Designing a minibinder for an iron-sulfur cluster assembly protein

A helix-borne glutamate sits in the middle of this binding site, with both helices of the binder reaching toward it. It belongs to the target, an iron-sulfur cluster assembly protein from an unclassified Candidatus Peregrinibacteria organism, and the binder is a 63-residue minibinder. Every structure and binding effect described here is computed, not measured.

Target sequence, possibly one domain of the protein: MSVYREDIIDLYKNPLNQREIQTPDIAHSGANVLCGDRVRIYLKLADNDDGKIVADASFNGEGCAISIAAASLLTEEIKGMKLEDVLGMNTESMLGILGLTLGPARIKCGVLCLETVQEGIRKVK

Starting binder sequence: QLSPEQRREYLRMARRFVRRLRAARAGKGYVVSREDFEKQYAFLRKYLGDGAREEFEAIRALQ

Backbone model:
């Protein structure tokens, strides 16, 4: 495909959740050295009857359209999720959210944000 | 146009957005900024249109 889907282009140009959370419970950065993509993930947590949930999620980042669109969609997707469910997400989950088939060179662009979120959660415990 | 699979993903997103807005209004610790609300609403409105009318009516009712 020579042109990305319109929604991917829109999310690249006007991302959802691209902002800093001021007093985050988790702040973690990740990078893909092969393509130069960089992301910083911010999470605010809340307690509910079933444990800790993501009360707010945001990111700042630079990179290709896939990495930025993925970060936009992921930070929206995980709001309200239990941390254990976020840790259970995988590459298939992320590609499903994007609605894309990615070759080996682009898969890292699509999953950098998920790996960064999960690494940040794991570092808190 | 979106595939049926991608439309289902965005419809799920709209439904979660409604639940999050309701939870925030009930004081359940969720955060919804005005800027995020407007960007999210505009994005979903563009790609779901009348296919998510109930969700958009609920979102508007919750401010």
């Amino acid at each position: 495909m020579s042109v990305y889907r319109e929604d991917i282009i829109d999310l690249y140009k006007n991302p959802l959740n691209q902002r800093e959370i001021q007093t985050p419970d988790i702040a973690h950065s990740g990078a893909n050295v092969l393509c130069g993509d960089r992301v910083r993930i911010y999470l605010k947590l809340a307690d509910n009857d079933d444990g800790k949930i993501v009360a707010d999620a945001s990111f700042n980042g630079e990179g290709c359209a896939i990495s930025i669109a993925a970060a936009s969609l992921l930070t929206e997707e995980i709001k309200g999720m239990k941390l254990e469910d976020v840790l259970g997400m995988n590459t298939e989950s992320m590609l499903g959210i994007l609605g894309l088939t990615l070759g080996p060179a682009r898969i890292k662009c699509g999953v950098l944000c998920l790996e960064t979120v999960q690494e940040g959660i794991r570092k808190v415990k | 146009q979106l595939s049926p699979e991608q439309r289902r993903e965005y419809l799920r997103m709209a439904r979660r957005f409604v639940r999050r807005l309701r939870a925030a209004r009930a004081g359940k610790g969720y955060v919804v900024s005005r800027e995020d609300f407007e960007k999210q609403y505009a994005f979903l409105r563009k790609y779901l249109g009348d296919g998510a009318r109930e969700e958009f009516e609920a979102i508007r009712a919750l401010q």

That glutamate is the target's E76. With its neighbors E77 and K79, it faces the binder's first helix, while the target's E6, D7 and D10 form an acidic patch that meets the second. Each candidate carries one substitution in the binder and is compared with the reference, meaning the best design so far. The starting design is the first reference.

1. Binder K46, on the second helix, forms salt bridges with target E6 and D10. What does K46R do? The candidate performs about the same as the reference in silico, and the substitution is not kept. Arginine bridges to the same acidic residues, which suggests that either positively charged side chain can serve this patch.

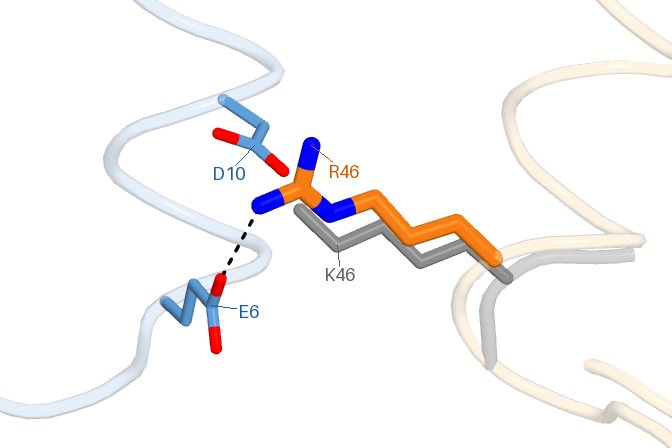
K46R beside target E6 and D10, with the old side chain in gray, the new one in orange and the target's residues in blue. Here and below, any dashes link polar atoms that lie close in one sampled model; the discussion ignores those that don't recur across predictions.

2. How does the design respond when K46A puts a methyl group in place of that lysine, the partner of target E6 and D10? It underperforms in silico by a wide margin, so K46 stays. The candidate cannot be placed on the target with any certainty. Alanine has neither charge nor reach, and since arginine is tolerated, the likely cause is the loss of a positive group at the acidic patch.

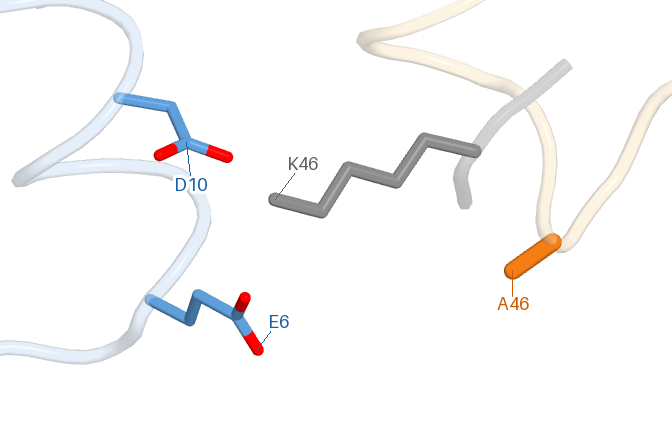
K46A overlaid on the reference pose, with target E6 and D10.

3. On the first helix, binder R16 lies against target E77 and forms a salt bridge with it. What follows from R16V? This candidate heavily underperforms the reference in silico and is dropped. No reliable binding arrangement emerges for it. Valine is too short and nonpolar to pair with the glutamate, and its branching near the backbone suits helices poorly, so both the contact and the helix may suffer.

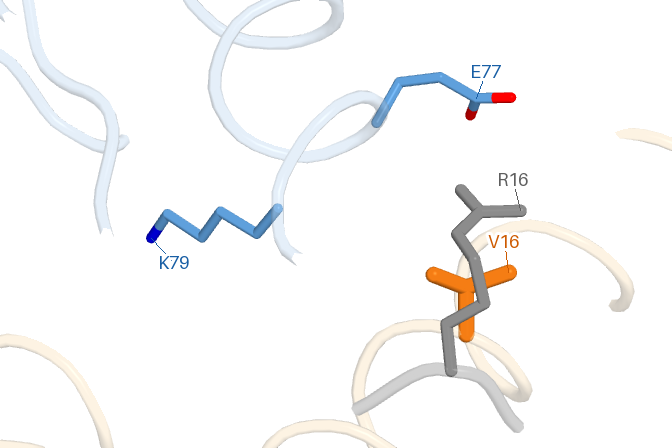
R16V overlaid on the reference pose, with target E77 and K79.

4. Binder Y47 rests on target E6, D7 and D10, hydrogen bonding to D10 and to the backbone of E6 and D7. How does Y47K compare? In silico it comes out roughly level, and the tyrosine is retained. The lysine packs against D7 and D10 and forms a salt bridge with D10, but lacks the backbone bonds. Elsewhere, binder Q6 gains a hydrogen bond to target R5, while binder V31 and F43 lose touch with target D56 and D7, respectively. The new charge pair plausibly offsets what the tyrosine supplied.

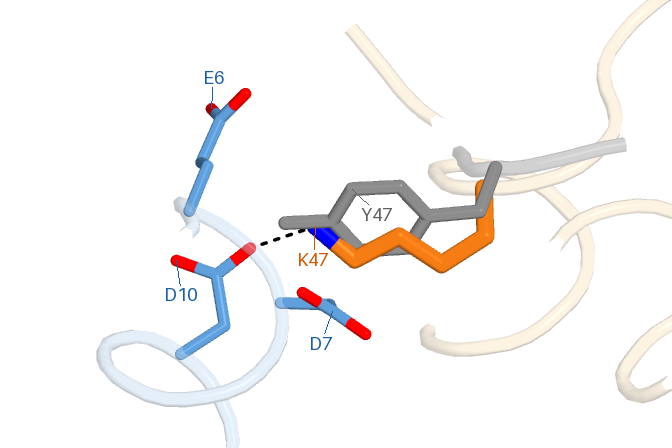
Y47K with target E6, D7 and D10.

5. Near the start of the first helix, binder Q6 leans on target R5 and hydrogen bonds to the backbone of target I97 and G99. What is the effect of Q6R? The candidate outperforms the reference in silico and takes its place. The arginine forms a salt bridge with target D7, hydrogen bonds to the backbone of G96 and I97, and packs against R5, L98 and G99. Its guanidinium group seems well suited to joining an acidic side chain to the backbone at a helix end. That apparently outweighs the nearby positive charge of target R5 and the loss of binder Y10's contact with target L73.

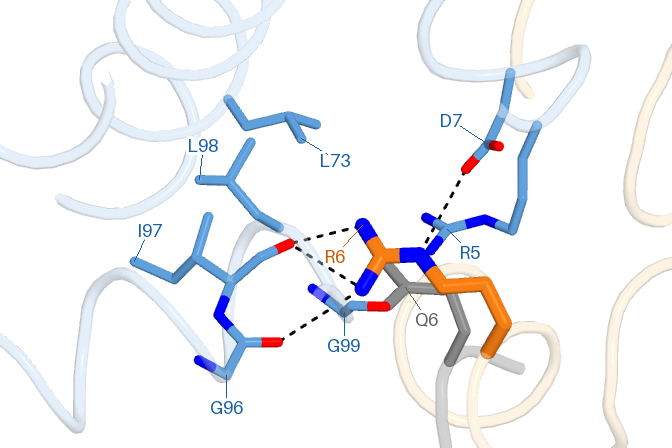
Q6R with target R5, D7, L73 and G96 through G99.

6. In the reference that now carries Q6R, binder R16 still forms its salt bridge with target E77. What does R16V do in this setting? It underperforms in silico, though less severely than before, and is set aside. The valine makes no lasting contact with the target, and binder R6 stops packing against target R5. The contacts added by R6 may help hold the complex together, but they do not appear to replace the bridge to E77.

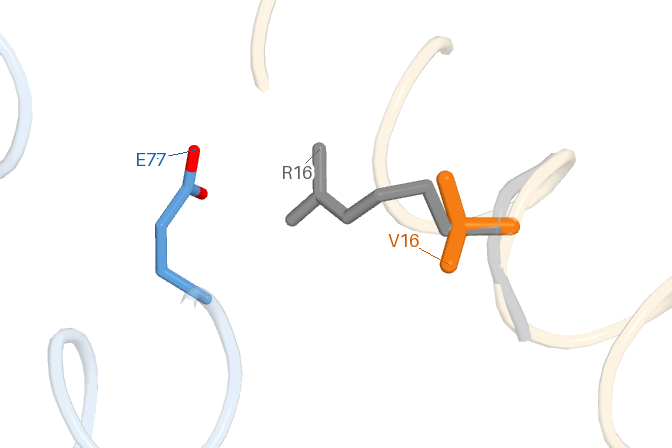
R16V with target E77.

7. R16Q exchanges the same arginine, paired with target E77, for a neutral polar side chain. How does this candidate fare? It underperforms the reference in silico, leaving R16 in place. Glutamine only grazes E77. It can donate hydrogen bonds, but it is shorter than arginine and uncharged, so polarity alone seems insufficient here.

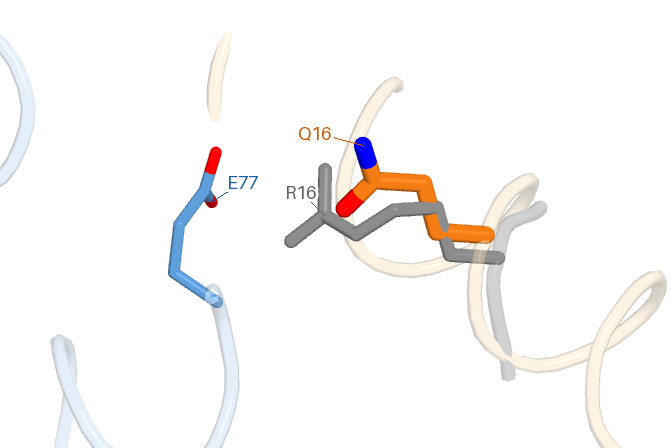
R16Q with target E77.

8. Binder M13, on the first helix, packs against target E76. What happens with M13E? In silico the candidate underperforms drastically, and the methionine is kept. Its position on the target becomes too uncertain for contacts to be described. The substitution would put a negative charge against E76, with E77 next door, so repulsion and the loss of nonpolar packing are both likely contributors.

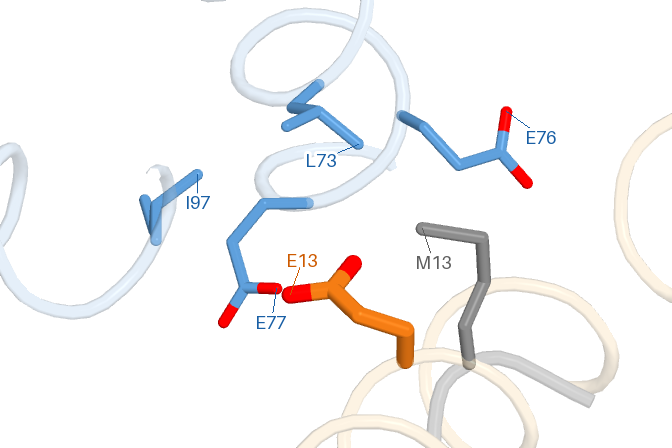
M13E overlaid on the reference pose, with target L73, E76, E77 and I97.

9. Binder R6 pairs with target D7, bonds to the backbone of G96 and I97, and lies against R5, L98 and G99. Where does R6K leave the design? The lysine version underperforms in silico and is not adopted. It keeps the hydrogen bond to I97 and remains near the like charge of R5, but the salt bridge, the G96 bond and the packing all disappear. Positive charge is probably only part of the requirement, since arginine's broad, flat tip can reach several partners at once.

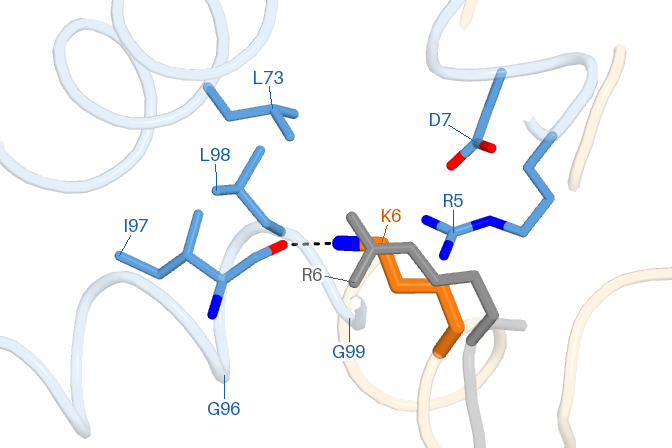
R6K with target R5, D7, L73 and G96 through G99.

10. What comes of R16L, which puts a helix-friendly hydrophobic residue where binder R16 forms its salt bridge with target E77? The candidate underperforms in silico, and the reference is unchanged. Leucine finds no consistent partner on the target. Because valine, glutamine and leucine all fall short, the missing charge pair is a better common explanation than helix stability.

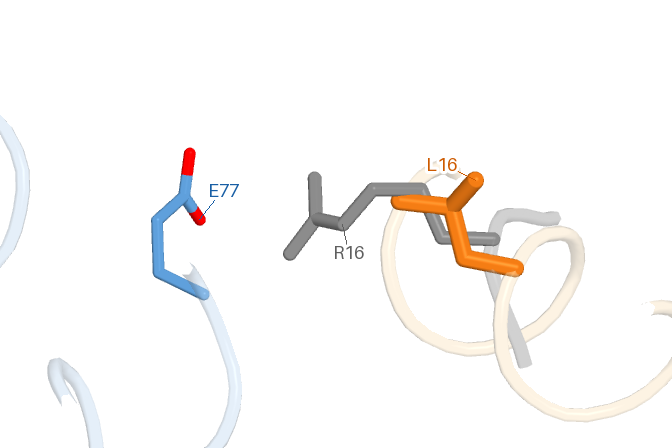
R16L with target E77.

11. Binder Q1, at the amino terminus, only brushes target E6. What does shortening it with Q1N do? The two designs are about even in silico, so Q1 remains. The asparagine has no persistent contact with the target. The original contact was marginal and probably contributed little.

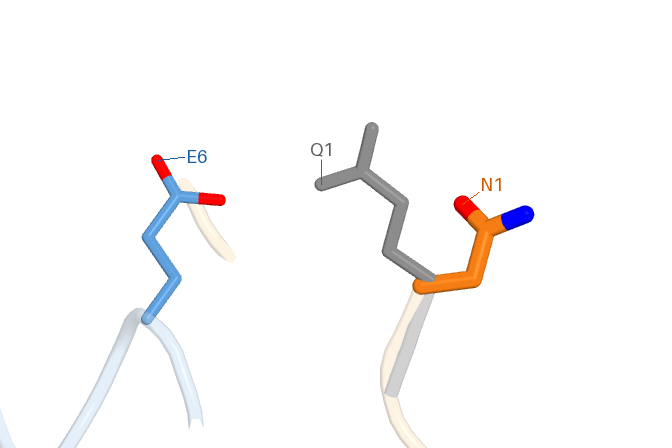
Q1N with target E6.

12. Binder R12 sits on the first helix without any stable contact with the target. How does R12K perform? It roughly ties the reference in silico and is not carried forward. The lysine is just as unengaged, and the charge is preserved, so the interface presumably changes very little.

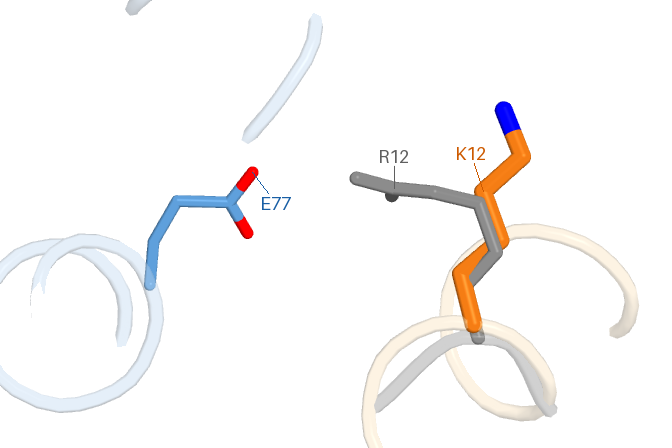
R12K with target E77.

13. From the second helix, binder Q40 hydrogen bonds to target E76 and packs against it. What is the result of Q40M? This candidate outperforms the reference in silico, and the new reference carries Q6R+Q40M. Methionine gives up the hydrogen bond but still packs against E76, and it also reaches target L16. A flexible nonpolar chain spanning the leucine and the glutamate's carbon stem seems to be worth more than the polar bond, perhaps because binder R20 already pairs with the charge of E76.

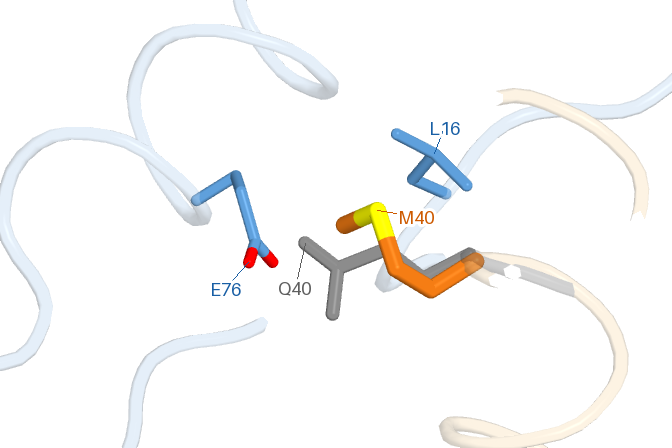
Q40M with target L16 and E76.

14. Binder E35, on the second helix, makes no regular contact with the target. What does removing its charge through E35Q do? Performance in silico is essentially unchanged, and E35 stays. The glutamine does not engage the target either. Although much of the site is acidic, this position is probably too far away for its charge to matter.

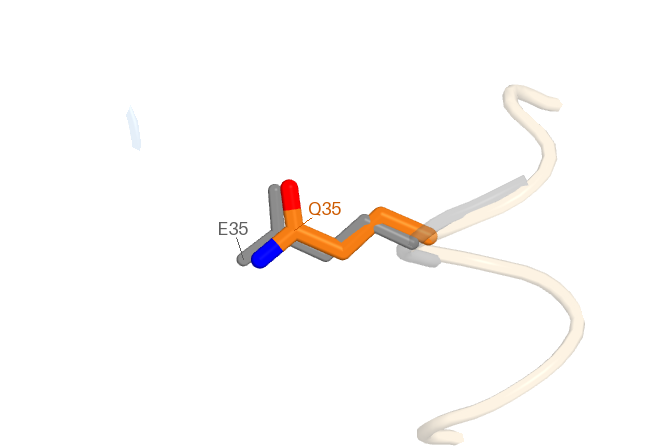
E35Q, with no target residue close enough to be drawn.

15. With Q6R+Q40M in place, binder K46 still forms salt bridges with target E6 and D10. How does K46R fare against this reference? It neither outperforms nor underperforms appreciably in silico, so the lysine is retained. This time arginine bridges only to D10. Binder L2 gains packing against target R5, and binder Y47 loses its bond to the backbone of target D7. The result again suggests that a positive charge at the patch matters more than its exact pairing.

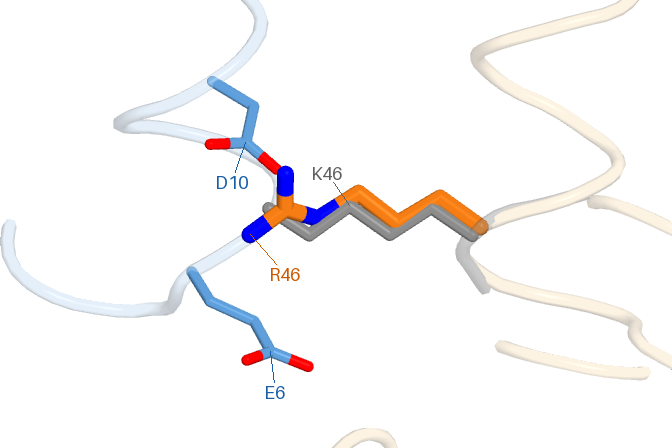
K46R with target E6 and D10.

16. Binder R20, on the first helix, forms a salt bridge with target E76 and lies along target K79 despite their like charges. What does R20P bring? The candidate underperforms sharply in silico and is discarded. It yields no trustworthy model of the complex. Proline removes the charge pair and also lacks the backbone hydrogen that a helix needs for its bonding. Either could be responsible, and this substitution cannot separate them.

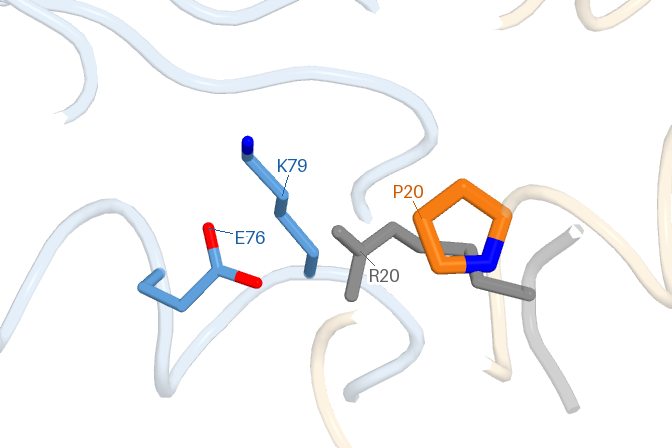
R20P overlaid on the reference pose, with target E76 and K79.

17. Binder F17, also on the first helix, makes only glancing contact with target E76. What happens with F17I? In silico it underperforms the reference, which keeps its phenylalanine. Isoleucine touches E76 just as lightly, but other contacts shift. Binder M40 loses its packing on target L16 and E76, and binder Y30 leaves target A55. Meanwhile, binder R6 gains a bond to the backbone of target L98, and binder V31 gains a backbone bond with target A55 and packing on D56. The aromatic ring may help position its neighbors, M40 in particular, making its contribution indirect.

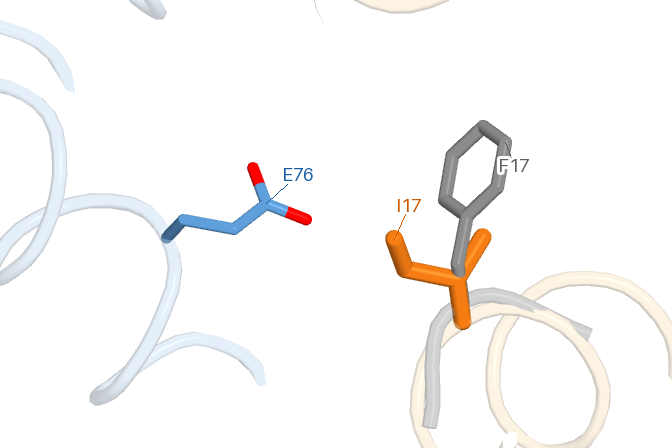
F17I with target E76.

18. Binder Y47 packs against target E6 and D7, bonds to their backbone, and hydrogen bonds to target D10. How does the smaller ring of Y47H compare? The candidate performs on a par with the reference in silico and is not taken up. Histidine keeps the packing and the D10 bond, though not the backbone bonds. Binder F43 gains packing on target D7 and binder K46 on target E6 and D10, while binder Y30 loses contact with target I53 and G80. Tyrosine, lysine and histidine all touch D7 and offer D10 a polar partner, which may be what this position needs.

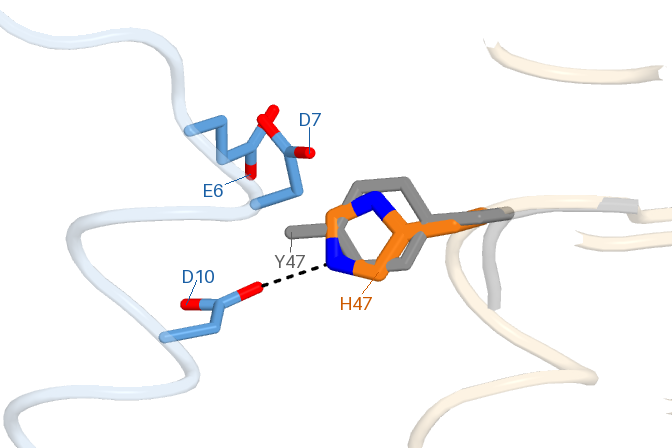
Y47H with target E6, D7 and D10.

19. R6E reverses the charge of the binder arginine that pairs with target D7, bonds to the backbone of G96 and I97, and packs against R5, L98 and G99. What is the outcome? The candidate underperforms by a large margin in silico, and R6 stays. No dependable placement on the target is found. Glutamate might be attracted to target R5, but it would repel D7 and cannot donate hydrogen bonds to backbone carbonyls, which probably explains the result.

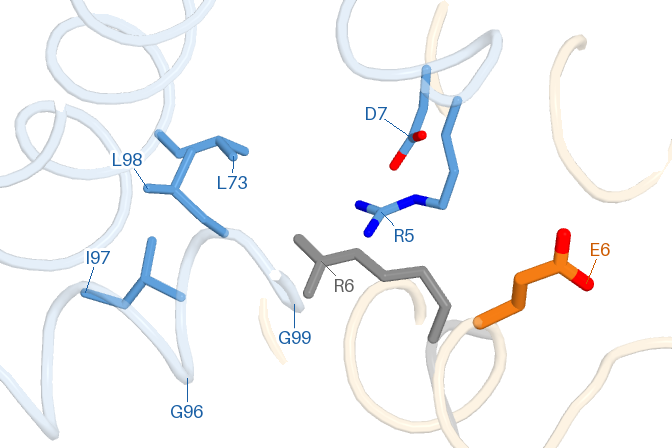
R6E overlaid on the reference pose, with target R5, D7, L73 and G96 through G99.

The best design overall carries Q6R+Q40M. It outperforms the starting design by a wide margin in silico, and its interface is predicted with confidence.

Final binder sequence: QLSPERRREYLRMARRFVRRLRAARAGKGYVVSREDFEKMYAFLRKYLGDGAREEFEAIRALQ

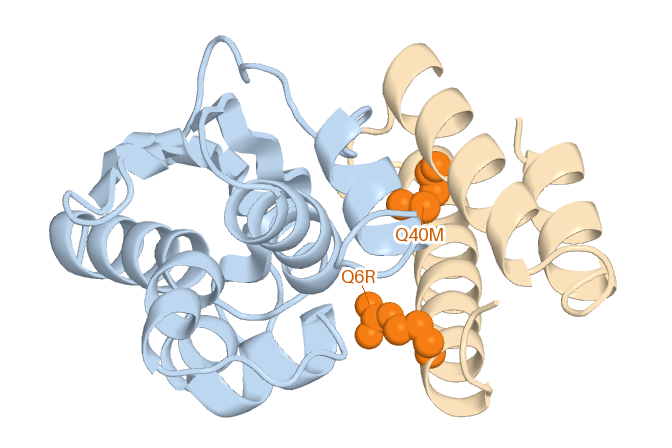
The whole final complex, with the target in pale blue, the binder in pale orange and the side chains that differ from the start as orange spheres.

The predictions favor a binder that meets this target's acidic residues with long, positively charged side chains. Binder position 6 does best with arginine, which links target D7 to the backbone of G96 and I97. Position 16 also favors arginine, for target E77, while position 46 accepts lysine or arginine for the patch around target D10. R20 supplies a partner for target E76, although its charge is not tested apart from its place in the helix.

Around E76, the predictions favor nonpolar packing as well: methionine at binder position 13, methionine at 40 reaching to target L16, and phenylalanine at 17 as a probable support. Position 47 tolerates tyrosine, histidine or lysine, each able to interact with target D10, and conservative substitutions at 1, 12 and 35 make little difference. Binder Y10, Y30, D36 and F43 also contact the target in the final model, but their preferences are untested.

The substitutions to avoid, according to these predictions, are glutamate at binder positions 6 and 13, alanine at 46, uncharged residues at 16 and proline at 20. Even the similar-looking swaps of lysine for arginine at 6 and isoleucine for phenylalanine at 17 are predicted to set the design back.